Substitutions in a nanobody directed at a MafI family immunity protein

The target is a MafI family immunity protein from Pseudomonadota, possibly a single domain of it.

Target sequence: MENEIQRTIISLIQRFRGRLADELLDDYQSTAEHGEWGVAFENLCEQLFEFDVFPSEQEFQNICELGESMKIDPQKWCFLAPPKS

Starting nanobody, numbered sequentially along the chain: QVQLQESGGGLEQAGDSLRLSCAASGLNFELYPMGWFRQAPGKEREFVAYISPEGRLTYYTNSVKGRFTISRDNAKNTVYLQMNSLKPEDTAVYYCARLPLLGDYDLEEDYDYWGQGTQVTVSS

This is the structural model for those sequences.
Amino acid sequence: MENEIQRTIISLIQRFRGRLADELLDDYQSTAEHGEWGVAFENLCEQLFEFDVFPSEQEFQNICELGESMKIDPQKWCFLAPPKS
Amino acid sequence: QVQLQESGGGLEQAGDSLRLSCAASGLNFELYPMGWFRQAPGKEREFVAYISPEGRLTYYTNSVKGRFTISRDNAKNTVYLQMNSLKPEDTAVYYCARLPLLGDYDLEEDYDYWGQGTQVTVSS
Repeated sequence: MENEIQRTIISLIQRFRGRLADELLDDYQSTAEHGEWGVAFENLCEQLFEFDVFPSEQEFQNICELGESMKIDPQKWCFLAPPKS
Repeated sequence: QVQLQESGGGLEQAGDSLRLSCAASGLNFELYPMGWFRQAPGKEREFVAYISPEGRLTYYTNSVKGRFTISRDNAKNTVYLQMNSLKPEDTAVYYCARLPLLGDYDLEEDYDYWGQGTQVTVSS
């Protein structure tokens, strides 16, 4: 599970290449590689909001699954939900 | 290592309600999303419903939206499918399944553990 969460967070971070600055994403990847998975996740979510990067439905599904699996307070990520169609 | 067992299927009349249960054994049930699929005679298995690990996110195929509700009780390691306003078109074998993190919720090949299925038959 722990190696799976780390790989999964890093995969999520890479998904946003081209939409957030590489410097930010490199920092979050390094944070995750050093075992700070929750910090990396929360930082990613904050910067997506700050820079108006809107996750797709699939990307939000991924964010929700990771947030829930890591038991992170939904207030740290739920604001990224795409509008209902 | 993970085992899933559906129950609650049966013969119903159109308009009736039925609740399916899926009991899970094995570690870490609460860390994974879950789904329900169904396979009607002569058709491919199709996605029915998805629920995230703590239940905050659910998805449904269009033909069941508003009639079916997926839920879970992580303390009991159980996923449910409440099926209201049943139609003959809902006749199928229903399967529960576990989705690894980041899998596509509507792609059956992404699910790694499957129950053996429970038959639901709806007559007019």

All structures and binding outcomes here are computed predictions, with no experiment behind them.

1. The substitution L31→A shortens a CDR1 leucine that rests against target M1 and S69. With it, the modelled complex seems more tightly bound. The backbone of A31 hydrogen-bonds to S69, although binder E54 loses a salt bridge to target K71. A smaller side chain may let the loop settle closer to the target. This variant becomes the parent sequence.

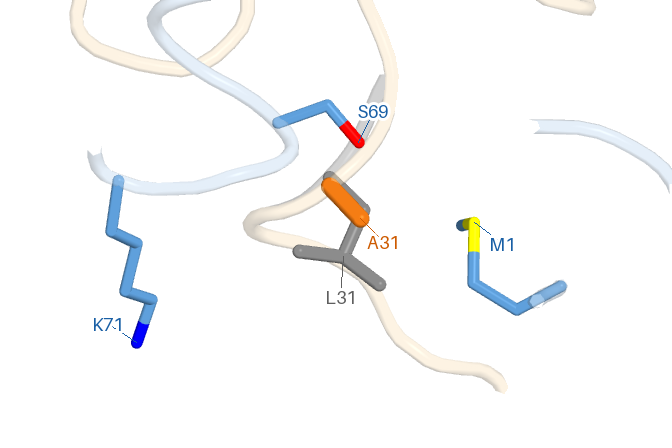
L31→A beside target M1, S69 and K71, with the old side chain gray, the new one orange and target residues blue. Dashes in these pictures mark polar contacts in a single prediction; the text follows the consensus of the predictions, so the two can differ.

2. The binder is changed by G103→I, at a CDR3 glycine that only grazes target Q61. The predicted result is impaired binding. Isoleucine merely brushes Q61 and E65, while binder L102 gains contact with target L66. The branched side chain finds little to hold and may restrict a backbone that needs glycine's freedom. G103 stays.

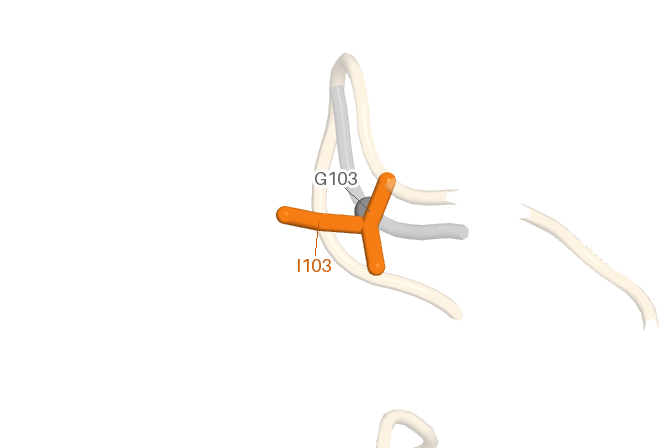
Close-up of G103→I, with no target residue near enough to be drawn.

3. In CDR2, P53 lies against target E65 and E68. After P53→R, the predicted affinity is much lower. No reliable bound arrangement emerges, so there are no new contacts to interpret. A positive charge might seem suited to two glutamates, but proline's compact shape and rigid backbone probably matter more.

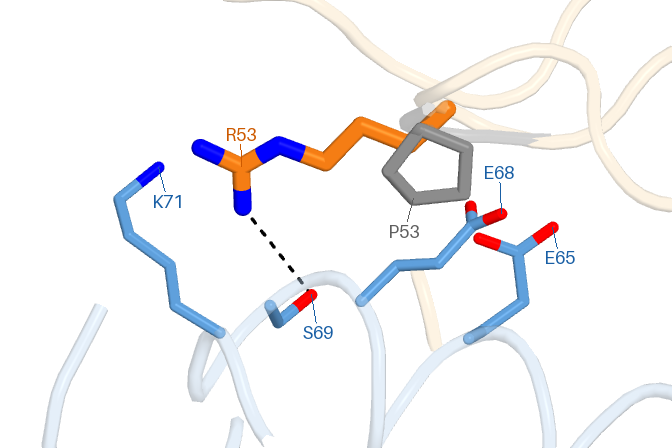
P53→R with target E65, E68, S69 and K71.

4. Consider P53→K, another replacement for the proline on target E65 and E68. Relative to the parent sequence, predicted affinity is sharply lowered. Lysine touches E68 and S69 and makes a backbone hydrogen bond to E68, but no salt bridge. Binder Y59 and D104 gain contacts, while A31 and L101 lose theirs with S69, and L102 with target N62. The long side chain appears to unsettle neighbouring loops, and proline is kept.

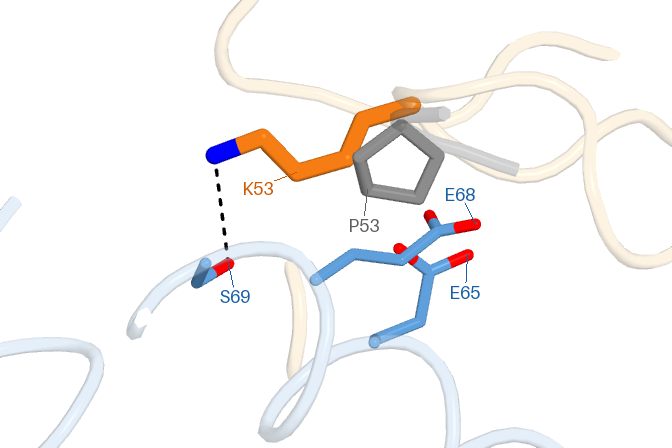
P53→K with target E65, E68 and S69.

5. Binder E54, in CDR2, leans on target E68 and hydrogen-bonds to it through the backbone, despite their like charges. The model suggests that E54→Y loosens binding. Tyrosine keeps both interactions and removes the apparent repulsion, so the contacts do not explain the loss. The glutamate, which stays, may benefit from the nearby positive charge of target K71.

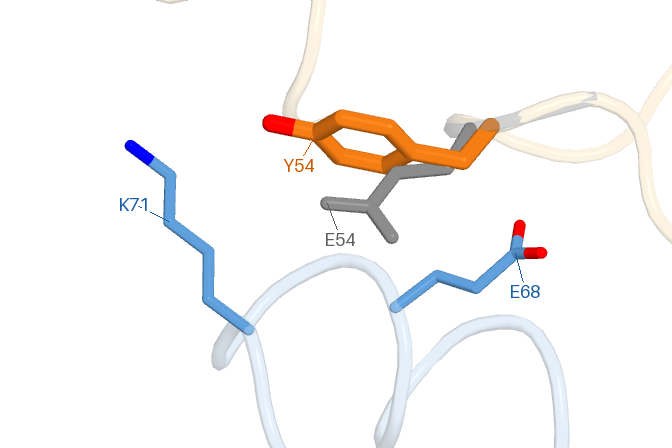
E54→Y with target E68 and K71.

6. The binder is altered by L101→H, at a CDR3 leucine nestled against target E65 and S69. Its predicted grip is greatly loosened. Histidine touches target T8, E65 and L66 and hydrogen-bonds to S69, and a few contacts form elsewhere. However, the backbone hydrogen bonds from binder A31 to S69 and from L102 to E65 disappear, as does binder Y32's contact with target M1. A polar ring seems to fit less well than leucine, which is retained.

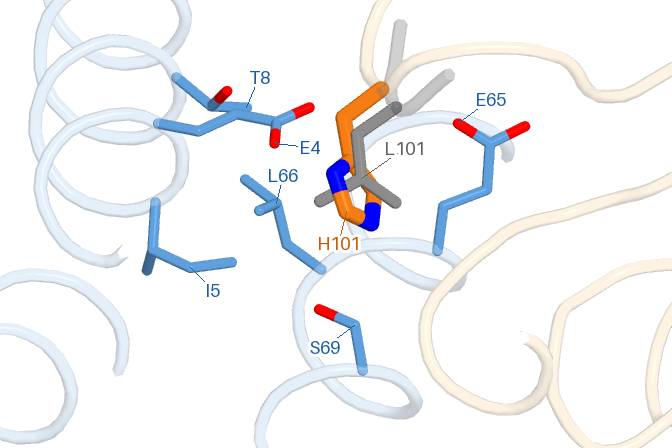
L101→H with target E4, I5, T8, E65, L66 and S69.

7. In CDR1, Y32 covers target M1 and E4 and hydrogen-bonds to E4. With Y32→R, the modelled complex seems more loosely bound. Arginine forms a salt bridge with E4 but gives up the packing, and binder L101 leaves target S69. Even with small gains elsewhere, an ion pair apparently cannot replace the aromatic ring.

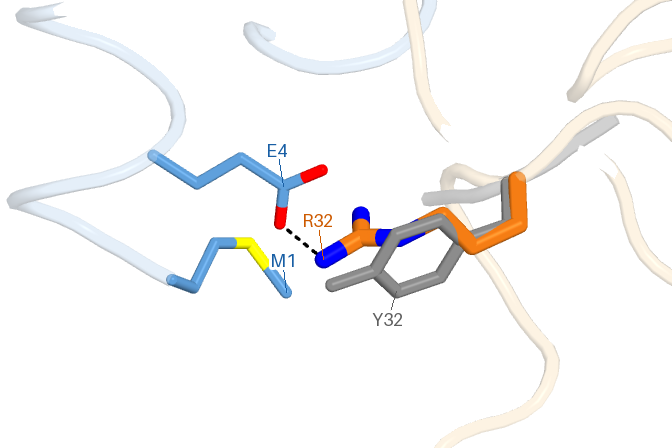
Y32→R with target M1 and E4.

8. The substitution L101→G strips away the side chain that meets target E65 and S69. What follows for predicted binding is severe impairment. The model cannot place this variant with confidence. Glycine probably leaves a gap at the interface and makes CDR3 more flexible, so the parent sequence stands.

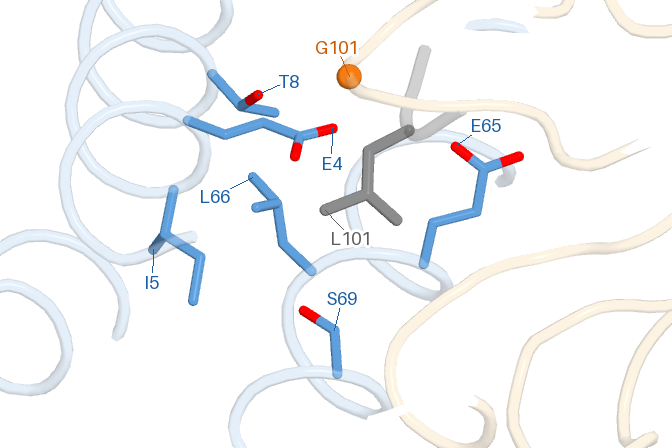
L101→G with target E4, I5, T8, E65, L66 and S69.

9. The next CDR3 residue, L102, touches target T8 and N62, and its backbone hydrogen-bonds to E65. After L102→N, the predicted affinity is much higher. Asparagine keeps the N62 contact and the backbone bond and loses T8, so no new contact accounts for the gain. A small amide may suit these polar surroundings better than a hydrophobic side chain. The parent sequence now carries A31 and N102.

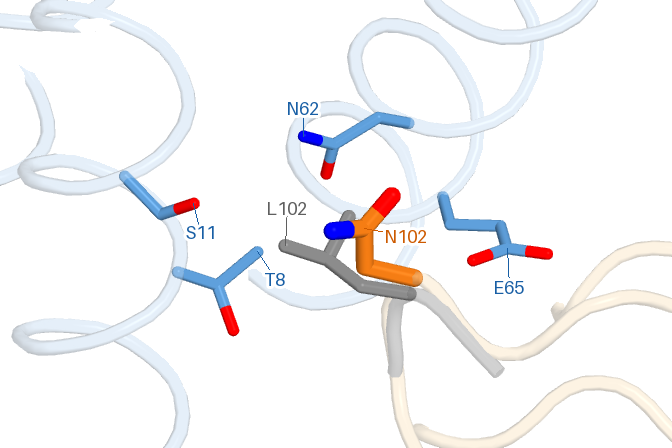
L102→N with target T8, S11, N62 and E65.

10. Consider E54→R, which reverses the charge of the binder residue lying on target E68. Predicted affinity is lowered substantially. Arginine preserves the packing and backbone hydrogen bond but forms no salt bridge with E68. It sits near the like charge of target K71, and binder N102 loses contact with target N62. Again, a negative charge may be the better match for K71.

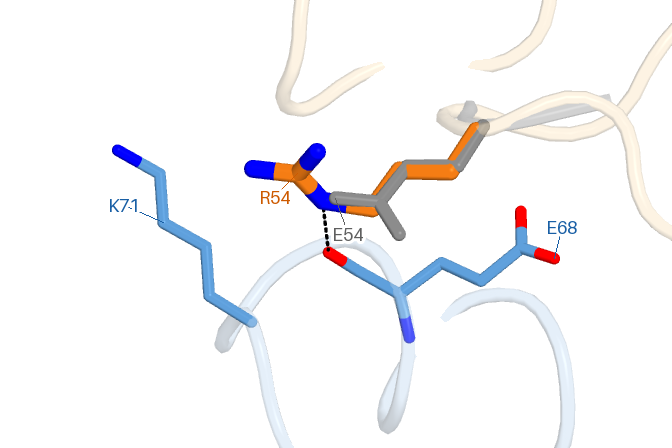
E54→R with target E68 and K71.

11. R56, in CDR2, rests on target P74 and W77 and makes a backbone hydrogen bond to E68. The modelled complex suggests that R56→K loosens binding markedly. Lysine keeps that bond and touches E68 and P74, but no longer W77. Since the charge is unchanged, the likely difference is arginine's flat guanidinium group, which can lie against a tryptophan ring. R56 is kept.

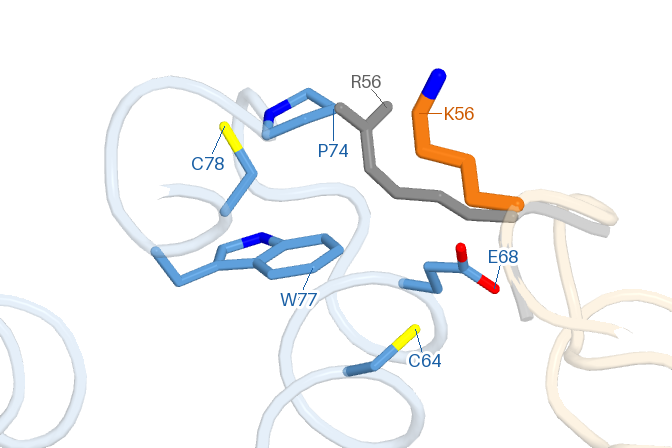
R56→K with target C64, E68, P74, W77 and C78.

12. The binder is altered by Y32→E, removing the ring that contacts target M1 and E4. Its predicted hold weakens. Glutamate makes no lasting contact, and binder A31 and L101 lose target M1 and S69 respectively, although binder L57 and Y105 gain contacts. Losing the ring is the likely cost, perhaps compounded by repulsion from E4.

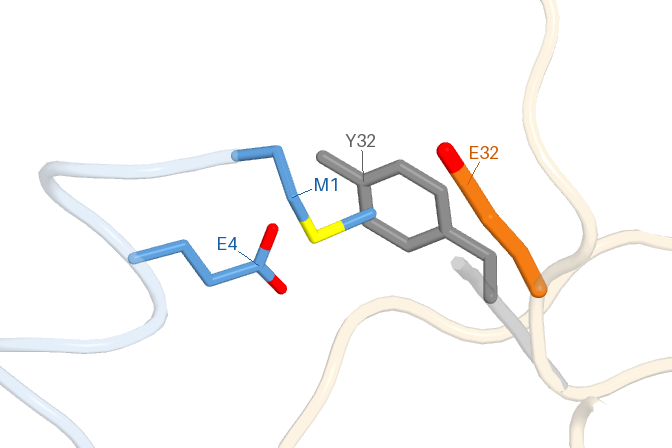
Y32→E with target M1 and E4.

13. Y32→V puts a small hydrophobic residue in place of the tyrosine on target M1 and E4. The modelled complex seems less tightly bound. Valine has no steady contact with the target, and binder L101 again loses target S69, as it does with arginine and glutamate here. Tyrosine stays, and may both reach the target and brace CDR3.

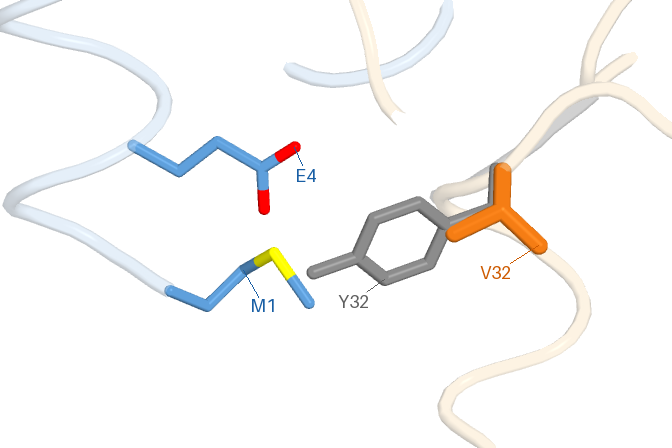
Y32→V with target M1 and E4.

14. P53→R is now applied to the parent sequence containing N102, where the proline still meets target E65 and E68. The predicted consequence is severe impairment. Arginine touches target S69 and makes backbone hydrogen bonds to E65 and E68, without a salt bridge. Binder L57 and Y105 gain contacts, but A31 loses target M1 and S69, and binder E30 loses its salt bridge to target K71. As with lysine, a long side chain seems to displace CDR1.

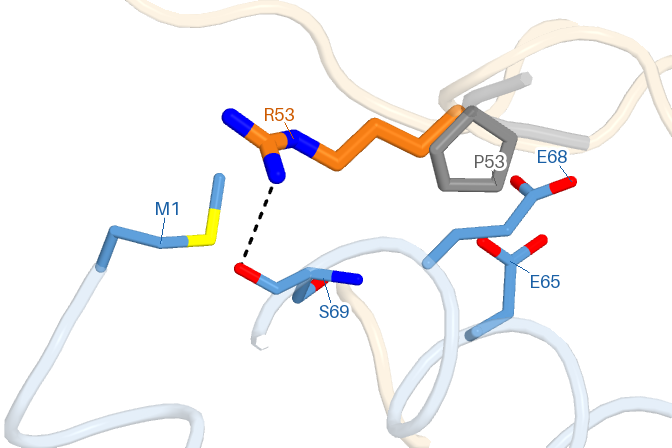
P53→R with target M1, E65, E68 and S69.

15. E54→I places a branched hydrophobic residue where the glutamate lies against target E68. Afterwards, the predicted affinity is far lower. The packing and backbone hydrogen bond both survive, leaving the drop unexplained by contacts. Tyrosine, arginine and isoleucine all remove the negative charge, which points to a role for it even without a steady salt bridge to target K71.

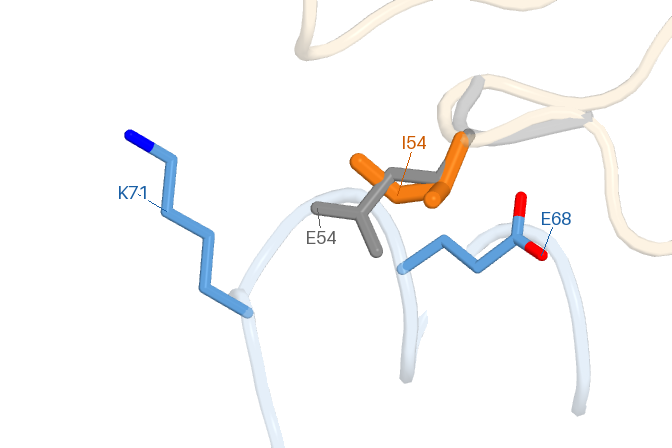
E54→I with target E68 and K71.

16. Consider P33→V, at a CDR1 proline that sits against target E65. Relative to the parent sequence, predicted affinity is strongly reduced. No dependable bound structure is obtained. Valine is similar in size, so the proline, which is retained, may matter mainly for shaping the backbone next to binder Y32.

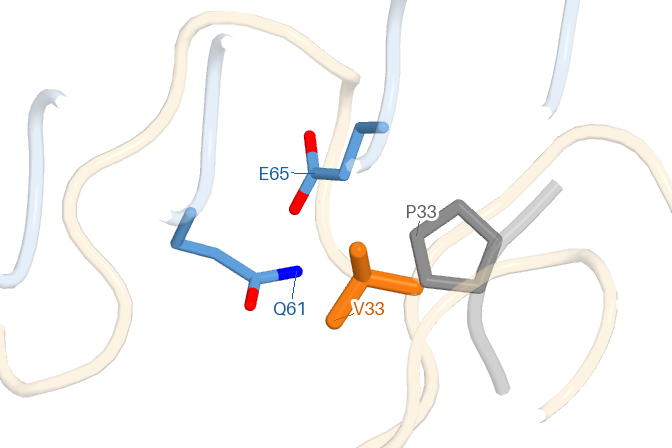
P33→V with target Q61 and E65.

17. Binder A31 touches target M1 and hydrogen-bonds to S69 through its backbone. The model suggests that A31→S leaves binding essentially unchanged. Serine keeps both interactions and adds some packing on S69. The position seems to want a small residue, with or without a hydroxyl. Alanine remains in the parent sequence.

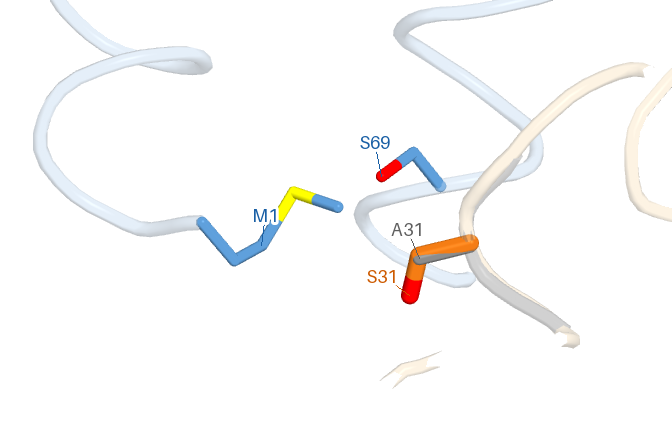
A31→S with target M1 and S69.

18. The binder is altered by L101→D. In the current parent sequence, this leucine lies against target E4, E65 and S69, with a backbone hydrogen bond to E4. The predicted grip is greatly loosened, and the variant has no trustworthy placement. Aspartate would remove hydrophobic surface and bring a negative charge near two target glutamates, both plausible costs.

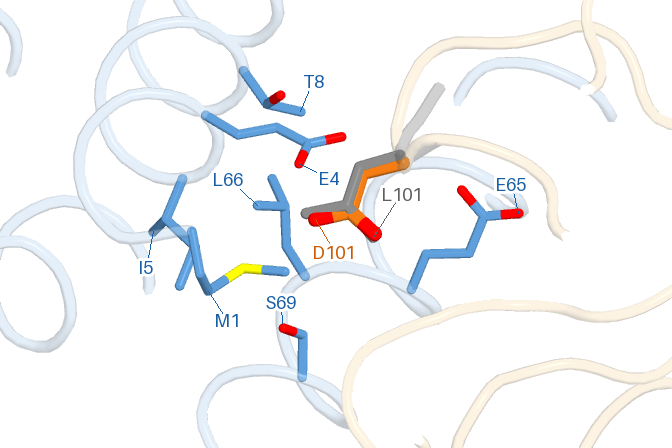
L101→D laid onto the parent's pose, with target M1, E4, I5, T8, E65, L66 and S69.

19. L101→Y puts a large aromatic residue at the same site among target E4, E65 and S69. The complex is predicted to be much more loosely bound, and its arrangement is too uncertain to yield contacts. Tyrosine is probably too bulky. Together with histidine, glycine and aspartate, it suggests a site closely matched to leucine's size and nonpolar character.

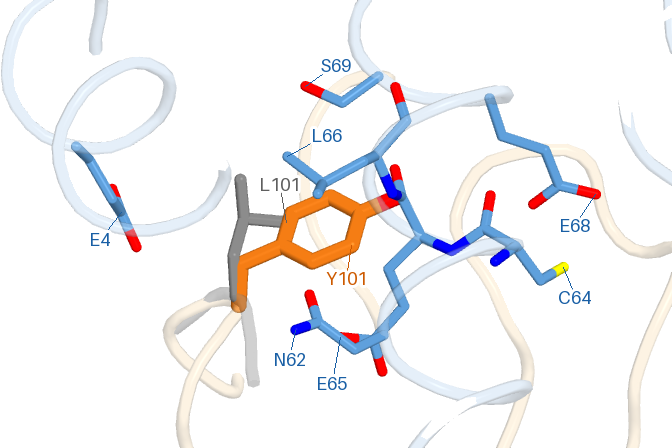
L101→Y laid onto the parent's pose, with target E4, N62, C64, E65, L66, E68 and S69.

The best design is that of trial 9, carrying L31→A and L102→N. It has a confidently modelled interface and is predicted to bind far better than the starting nanobody.

Final sequence: QVQLQESGGGLEQAGDSLRLSCAASGLNFEAYPMGWFRQAPGKEREFVAYISPEGRLTYYTNSVKGRFTISRDNAKNTVYLQMNSLKPEDTAVYYCARLPLNGDYDLEEDYDYWGQGTQVTVSS

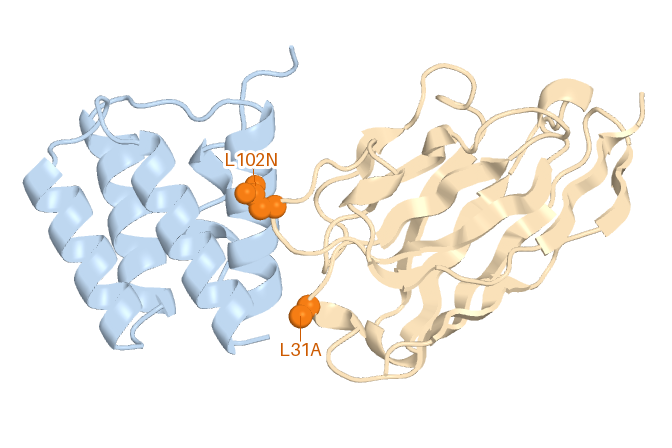
The final complex, with the target pale blue, the binder pale orange and the substituted side chains as orange spheres.

The predictions favor a binder that fits closely along the target's helical surface from Q61 to S69. In CDR1, they favor a small residue at 31, tyrosine at 32 for target M1 and E4, and proline at 33 against target E65. In CDR2, they favor proline at 53, glutamate at 54 and arginine at 56, which reaches target P74 and W77. In CDR3, they favor leucine at 101, asparagine at 102 and glycine at 103. Binder E30, Y50, S52, L57 and D104 also contact the target, but no trial tests them.

The predictions argue against replacing either proline, removing the acid at 54, or changing the size or polarity of residue 101. Although the target surface is rich in glutamate, adding positive charge at 32, 53 or 54 lowers predicted affinity. Favored instead are side chains that fit the space and preserve the backbone hydrogen bonds to target E65, E68 and S69.